# Antibody Fv mutants against a Pirellulaceae carboxypeptidase regulatory-like domain-containing protein

Target sequence: MNTTKPYGYLWLGIVLLGLAPMLGCDKSVATHPVSGKVVLANGSPANGGIVKFRTTSEEGEMVKASGKIQSDGSFQLSTFEDGDGALEGDHEVILFSPASGDGNVSVAPNFASKYRNYETSGLKFAIAPGENDIVIQLEAR

Starting Fv, numbered sequentially along each chain: VH: QVQLVQSGAEVKKPGASVKVSCKAFGYNIKKYYMHWVRQAPGQGLEWVGWIIDYRGRANYAQKFQGRVTMTRDTSISTAYMELSRLRSDDTAVYYCARDNDPSDGFAIWGQGTMVTVSS VL: DIQMTQSPSSVSASVGDRVTIACRASESVSYYLNWYQQRPGKAPQLLIYATDNLESGVPSRFSGSGSGTDFTLTINSLQPEDFATYYCQQDDHRPYTFGGGTKLEIK

Co-folded model of the target and the binder:
Amino acid sequence: MNTTKPYGYLWLGIVLLGLAPMLGCDKSVATHPVSGKVVLANGSPANGGIVKFRTTSEEGEMVKASGKIQSDGSFQLSTFEDGDGALEGDHEVILFSPASGDGNVSVAPNFASKYRNYETSGLKFAIAPGENDIVIQLEAR
Amino acid sequence: QVQLVQSGAEVKKPGASVKVSCKAFGYNIKKYYMHWVRQAPGQGLEWVGWIIDYRGRANYAQKFQGRVTMTRDTSISTAYMELSRLRSDDTAVYYCARDNDPSDGFAIWGQGTMVTVSS
Amino acid sequence: DIQMTQSPSSVSASVGDRVTIACRASESVSYYLNWYQQRPGKAPQLLIYATDNLESGVPSRFSGSGSGTDFTLTINSLQPEDFATYYCQQDDHRPYTFGGGTKLEIK
């Protein structure tokens, strides 16, 4: 398979076993692993909920990533496939509290309402090529 | 006012193709994912796939893989779904729908396009 | 694929009644469960997303609950405009899948 070489090579004769098939998938998109933690104002990990990230590409397109917040506050982002991370770039971030499934008993965390909308959240993080480990520290109410 | 307006009804023979259009008004189609959902007469709803506007990436339910192509033209704010090698059991209303965010449901729907495949 | 099973498939009720519709997923979908209302000849309309969040403009007589595999839509004090078909839908795992629907008819 050819990767960075000039695009004029013939396919025949190596179909089975060159390098990976013409890696120049013109619409391929690289995502980068993103994991992190959500930490409440009191320093305790958030023990549930959803984190959502969004970025705008240079072409003006919105691409979104999301993850479930585990009981230890950890999360991993998925954009196109489970665990594939997020695009490189600056992301706005919002949070959703866990759904109440038990008689409307408040189950922590109950994130401040400002975090539910990108316009009020104030949370922003840059995603770089390679692995990303992000701490989302929430403010006191 | 946000609105999705779809092309008119189509009648096709088995083996043909159909291309349904969905024009967006009142928002920038680059900022949201577009889904396609169908409903056979008297039946429930079935997700066909989505297109995200970034690089024209699309994701299809397995049963449609190889027969469906979703595209868009951002210059006219229009999404398309093309289904090929039509069969009588492809007779359905086809809806375009915009999600607000992944896992936030489909808040905006087109009016639907009836596609009838008759032998 | 995650199979979504709704019950009952139909229900007859009077204006003012309380109606409960169940939805079961074949595997956990956490709280990624949505509810739609579809009136005859119309596109579906989102009622509830993420189990219990009301979509903008949806009357407060609609509510959702549940988690994991078992979910419920409740309509308190049924109104004439509520006679429609209701669908649950999971969006945790692709392909996104819908329940078979529950038709709510006037008694």

All structures and binding changes here are computed predictions, not laboratory measurements.

## VL T51L

In a word, predicted binding with VL T51L is better. In CDR-L2, leucine rests against target Ala99 as threonine did, and may suit that nonpolar side chain more. Elsewhere, VH Asp101 moves its salt bridge from target Lys64 to Arg54 and VH Pro102 meets target Tyr118, so the gain need not be local. This mutant becomes the incumbent, the best design so far and the base for further mutations.

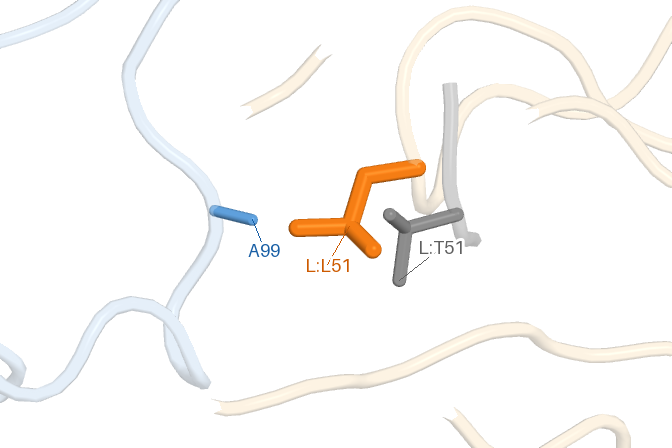
VL T51L beside target Ala99, with the old side chain gray, the new one orange and the target blue. Dashes in these pictures mark polar contacts in a single prediction; the text goes by what most predictions agree on, which may be fewer bonds.

## VH P102D

The sequence containing VH P102D is predicted to bind about as tightly as the incumbent. This CDR-H3 position trades contact with target Tyr118 for Asn117, but places a negative charge near target Glu119. Repulsion may cancel any benefit, and proline stays.

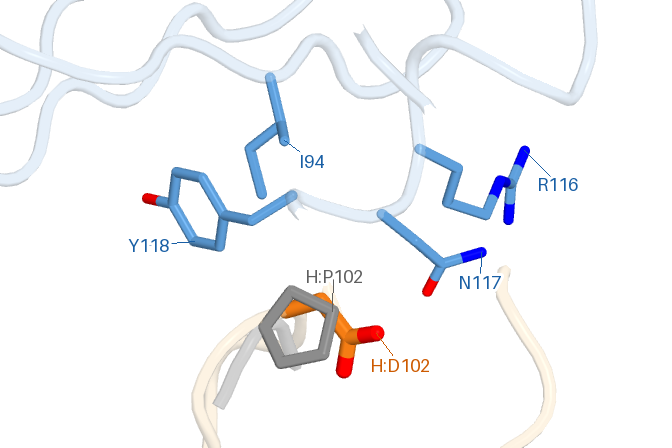
VH P102D with target Ile94, Arg116, Asn117 and Tyr118.

## VH Y33N/Y54F/R55P

For VH Y33N/Y54F/R55P, predicted affinity is sharply down. In CDR-H1, Tyr33 lies against target Lys64 and hydrogen-bonds to its backbone, whereas Asn33 makes no lasting contact. In CDR-H2, Phe54 gains target Val29 and Glu59 but leaves Val63, Phe80 and Leu87, while Pro55 meets target Val29 and Phe80. The loss cannot be assigned to one mutation, and none is kept.

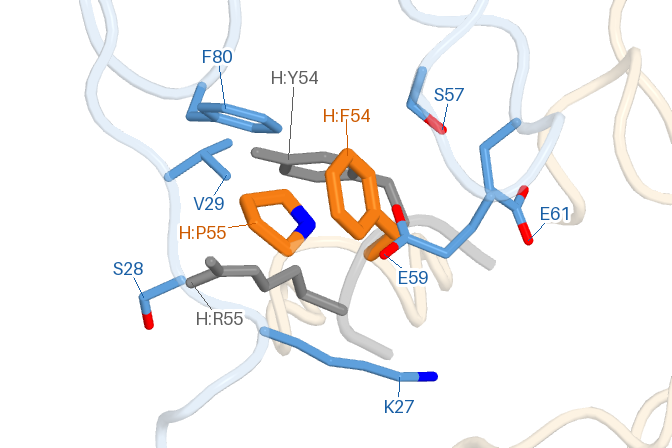
VH Y54F/R55P with target residues including Val29, Ser57, Glu59, Glu61 and Phe80.

## VH Y54H

The VH Y54H mutation compromises predicted affinity. Tyrosine sits against target Ser57, Glu61, Val63, Phe80 and Leu87; histidine instead touches Glu59 and hydrogen-bonds to Glu61. VH Arg55 also gains a salt bridge to target Glu59, but these polar contacts apparently do not repay the lost hydrophobic packing. Tyrosine stays.

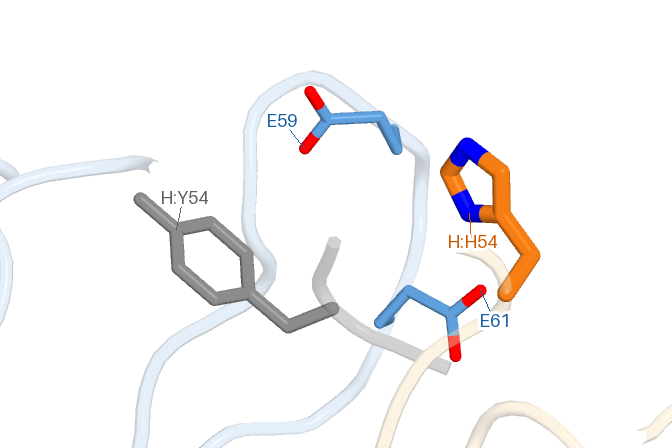
VH Y54H with target Glu59 and Glu61, the old binder overlaid on the new pose.

## VH R55N

Given VH R55N, the mutant is expected to fall far short of the incumbent in binding. Arginine in this CDR-H2 position only grazes target Lys27 and Ser28, yet with asparagine the Fv cannot be placed reliably on the target. Such faint contacts do not explain the loss, and the mutation is dropped.

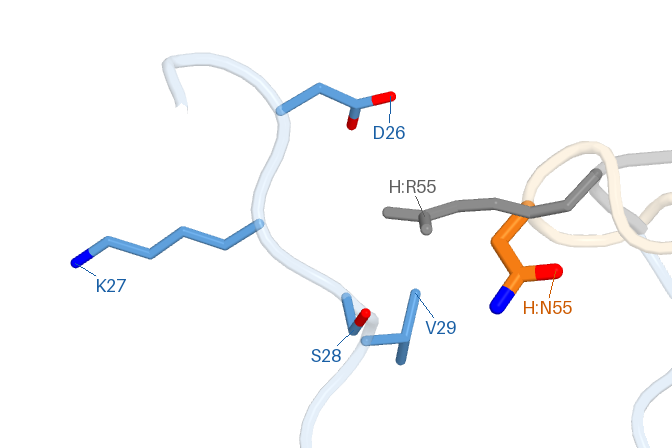
VH R55N with target Asp26, Lys27, Ser28 and Val29.

## VH D53N

In short, predicted binding with VH D53N is far worse. Asp53 of CDR-H2 lies against target Glu61, and the asparagine mutant has no dependable bound structure. Removing a negative charge beside a glutamate would ordinarily seem harmless, so this contact leaves the result unexplained. The incumbent stands.

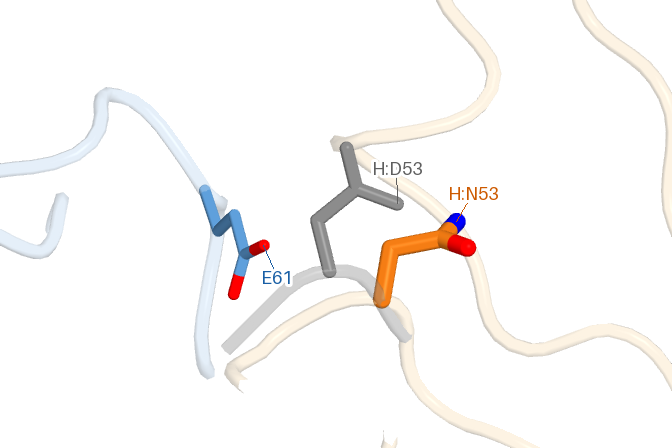
VH D53N beside target Glu61.

## VH Y54K

The sequence containing VH Y54K is predicted to bind more loosely. Lysine could in principle pair with target Glu59 or Glu61, but it only brushes them, and it gives up the ring's contacts with target Val63, Phe80 and Leu87. Complementary charge seems a poor substitute for that packing, and tyrosine is retained.

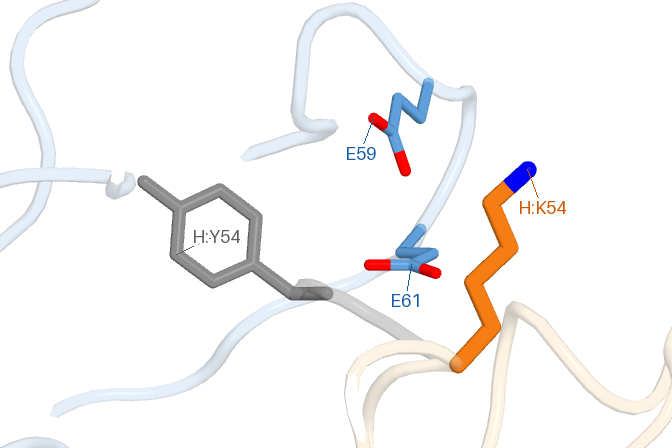
VH Y54K with target Glu59 and Glu61, the old binder overlaid on the new pose.

## VH Y54S

Computed affinity is down for VH Y54S. Like histidine, serine hydrogen-bonds to target Glu61 while VH Arg55 pairs with target Glu59. It is probably too small to reach the hydrophobic patch that tyrosine covers, and it is not kept.

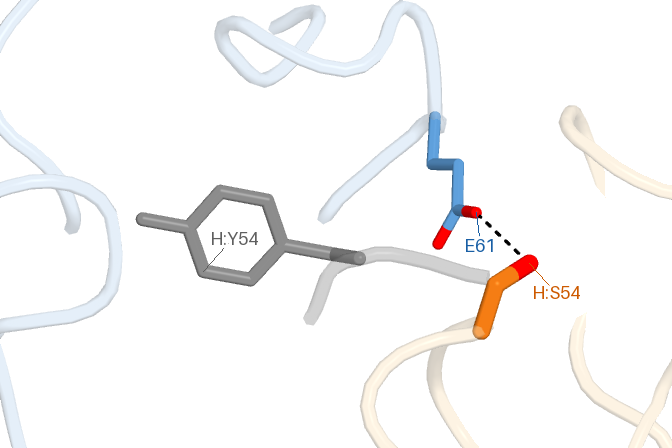
VH Y54S with target Glu61, the old binder overlaid on the new pose.

## VL H93N

The VL H93N mutation lowers predicted affinity. His93 in CDR-L3 makes only glancing contact with target Lys68 and Asp82, and asparagine holds no persistent contact. So small a difference does not clearly account for the decline. Histidine stays.

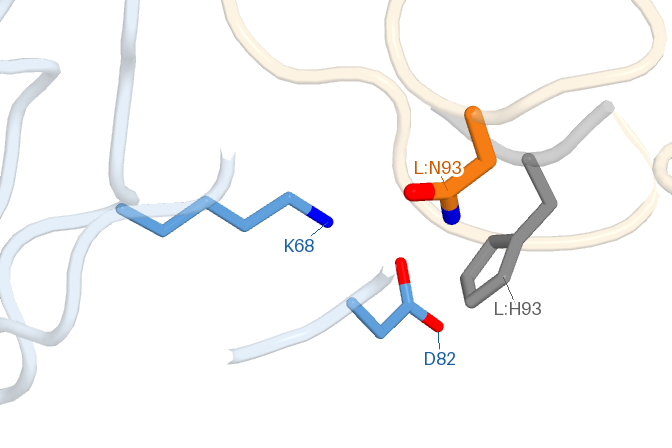
VL H93N with target Lys68 and Asp82.

## VL D92H

Given VL D92H, binding is expected to fall far below that of the incumbent. Asp92 in CDR-L3 forms a salt bridge with target Lys68, which a mostly neutral histidine is unlikely to replace. That is a plausible cause, although the mutant's placement is too uncertain to show its contacts. Aspartate is retained.

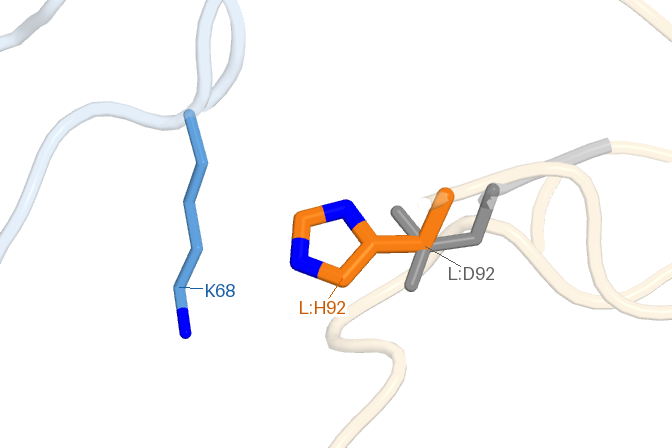
VL D92H beside target Lys68.

## VH K30N with VL S30Y/L51I

Put briefly, VH K30N with VL S30Y/L51I is far worse in predicted binding. In the incumbent, VH Lys30 of CDR-H1 hydrogen-bonds to the target backbone at Glu59 and Met62 and lies along Glu61. VL Ser30 touches target Lys68, and VL Leu51 touches target Ala99. The mutant yields no trustworthy complex, the effects cannot be separated here, and all three mutations are dropped.

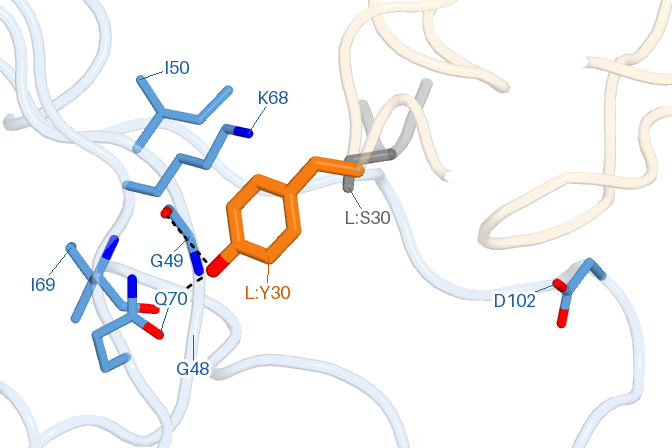
VL S30Y with target residues including Gly49, Ile50, Lys68 and Ile69.

## VH P102N

The sequence containing VH P102N is predicted to bind far more tightly. Where proline simply rests on target Tyr118, asparagine hydrogen-bonds to target Asn117, Glu119 and the Tyr118 backbone. VH Asn100 also gains a backbone hydrogen bond to target Lys64. Since the similarly shaped aspartate brings no gain, the likely advantage is a neutral amide that donates hydrogen bonds without repelling the glutamate. This mutant becomes the incumbent.

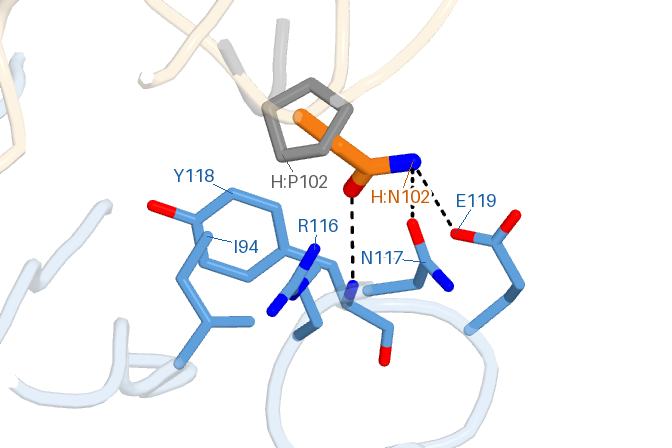
VH P102N with target Ile94, Arg116, Asn117, Tyr118 and Glu119.

## VH D53S/G56N/N100S

For VH D53S/G56N/N100S, predicted affinity is up. VH Ser53 keeps the contact with target Glu61 without aspartate's like charge, and VH position 56 has no stable target contact before or after. VH Ser100 loses the backbone hydrogen bond to target Lys64, and VH Asn102 loses its bond to target Glu119. Relief of repulsion may contribute, but the large loss with VH D53N argues that removing the charge is not sufficient. No mutation can be credited alone, and all three enter the incumbent.

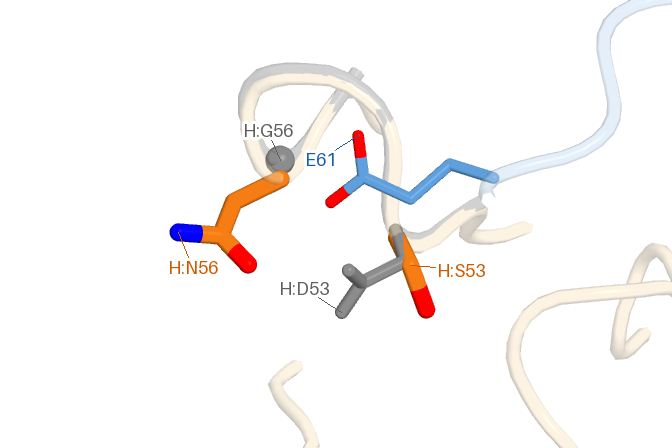
VH D53S/G56N with target Glu61.

## VH S53M/D99Y/D101E

The VH S53M/D99Y/D101E mutations severely compromise predicted affinity. In the incumbent, VH Ser53 touches target Glu61, VH Asp99 in CDR-H3 forms a salt bridge with target Lys64, and VH Asp101 skims target Arg54 and Tyr118. The mutant has no well-defined binding mode. Loss of the salt bridge or added bulk at any of the sites could be responsible, and the set is discarded.

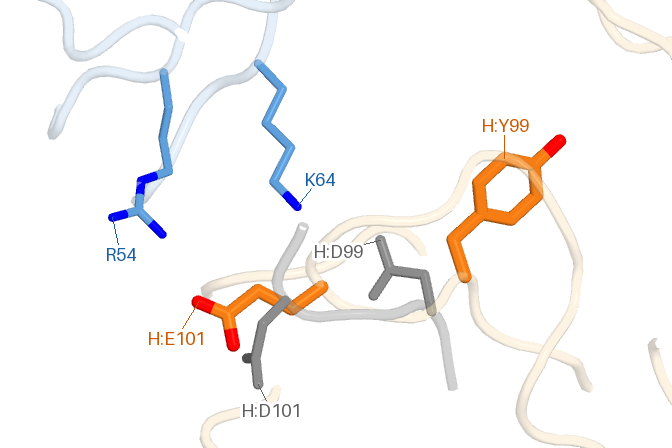
VH D99Y/D101E with target Arg54 and Lys64.

## VL S30Y

Given VL S30Y alone, the mutant is expected to roughly equal the incumbent in binding. In CDR-L1, tyrosine keeps serine's contact with target Lys68, adds packing on Gly49 and Ile50, and hydrogen-bonds to the Gly49 and Ile69 backbones. The extra contacts bring no evident gain, so serine stays. This suggests that the earlier loss involves VH K30N or VL L51I, although the background now differs.

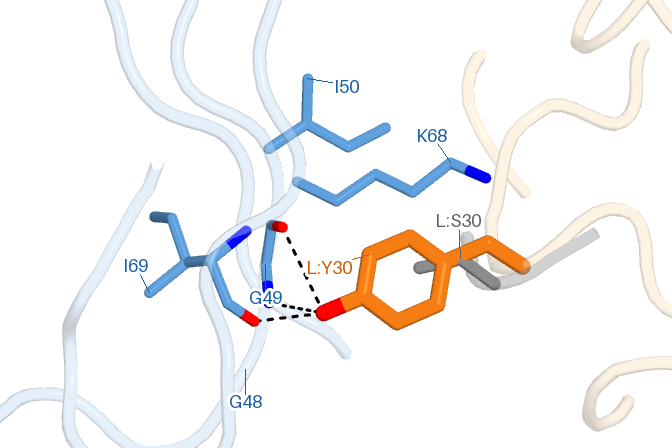
VL S30Y with target Gly48, Gly49, Ile50, Lys68 and Ile69.

## VL Y32L

In a word, the predicted effect of VL Y32L is neutral. Leucine at this CDR-L1 position keeps tyrosine's contact with target Ile50 but loses Lys68 and the hydrogen bond to Ser66. VL Ser30 and Asn53 also leave target Lys68 and Phe96, respectively. Hydrophobic contact with target Ile50 may be enough here. The incumbent is unchanged.

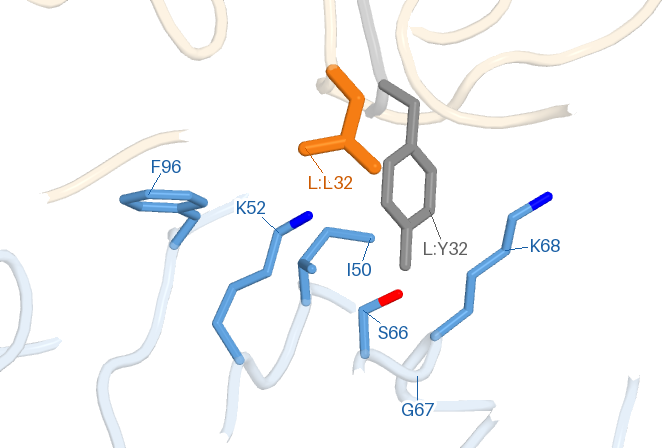
VL Y32L with target residues including Ile50, Ser66, Lys68 and Phe96.

## VH D53S/G56N/N100S/P102N with VL T51L

The best design overall carries these five mutations. It is predicted to bind far better than the start, and its interface is modelled with confidence.

Final sequence: VH: QVQLVQSGAEVKKPGASVKVSCKAFGYNIKKYYMHWVRQAPGQGLEWVGWIISYRNRANYAQKFQGRVTMTRDTSISTAYMELSRLRSDDTAVYYCARDSDNSDGFAIWGQGTMVTVSS VL: DIQMTQSPSSVSASVGDRVTIACRASESVSYYLNWYQQRPGKAPQLLIYALDNLESGVPSRFSGSGSGTDFTLTINSLQPEDFATYYCQQDDHRPYTFGGGTKLEIK

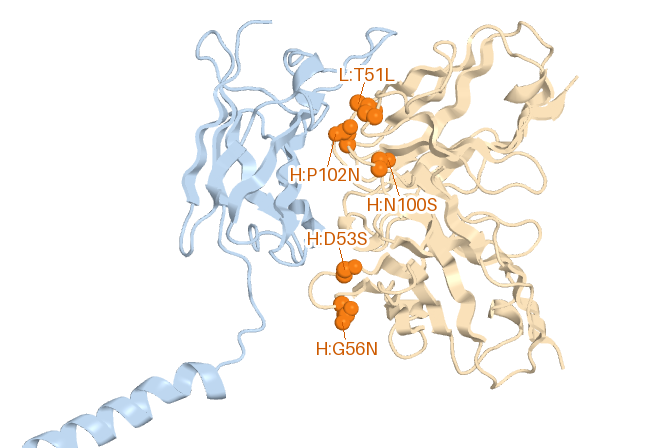
The whole final complex, with the target pale blue, the Fv pale orange and side chains that differ from the start as orange spheres.

The predictions favor tyrosine at VH 54, covering target Val63, Phe80 and Leu87, and a neutral hydrogen-bonding asparagine at VH 102, facing target Asn117 and Tyr118. They also favor acidic partners for the target's lysines: VL Asp92 for Lys68, VH Asp99 for Lys64 and VH Asp104 for Lys52 and Lys64, although only VL Asp92 is tested alone. VH Lys30 and Tyr33 bond to the target backbone and appear worth keeping, on the evidence of combined mutants. Leucine is preferred to threonine at VL 51, while VL 30 tolerates tyrosine and VL 32 tolerates leucine.

The predictions disfavor histidine, lysine or serine at VH 54, histidine at VL 92, and asparagine at VH 53, VH 55 or VL 93, even where the original contact looks minor. At VH 102, a negative charge beside target Glu119 forfeits the gain expected from the amide.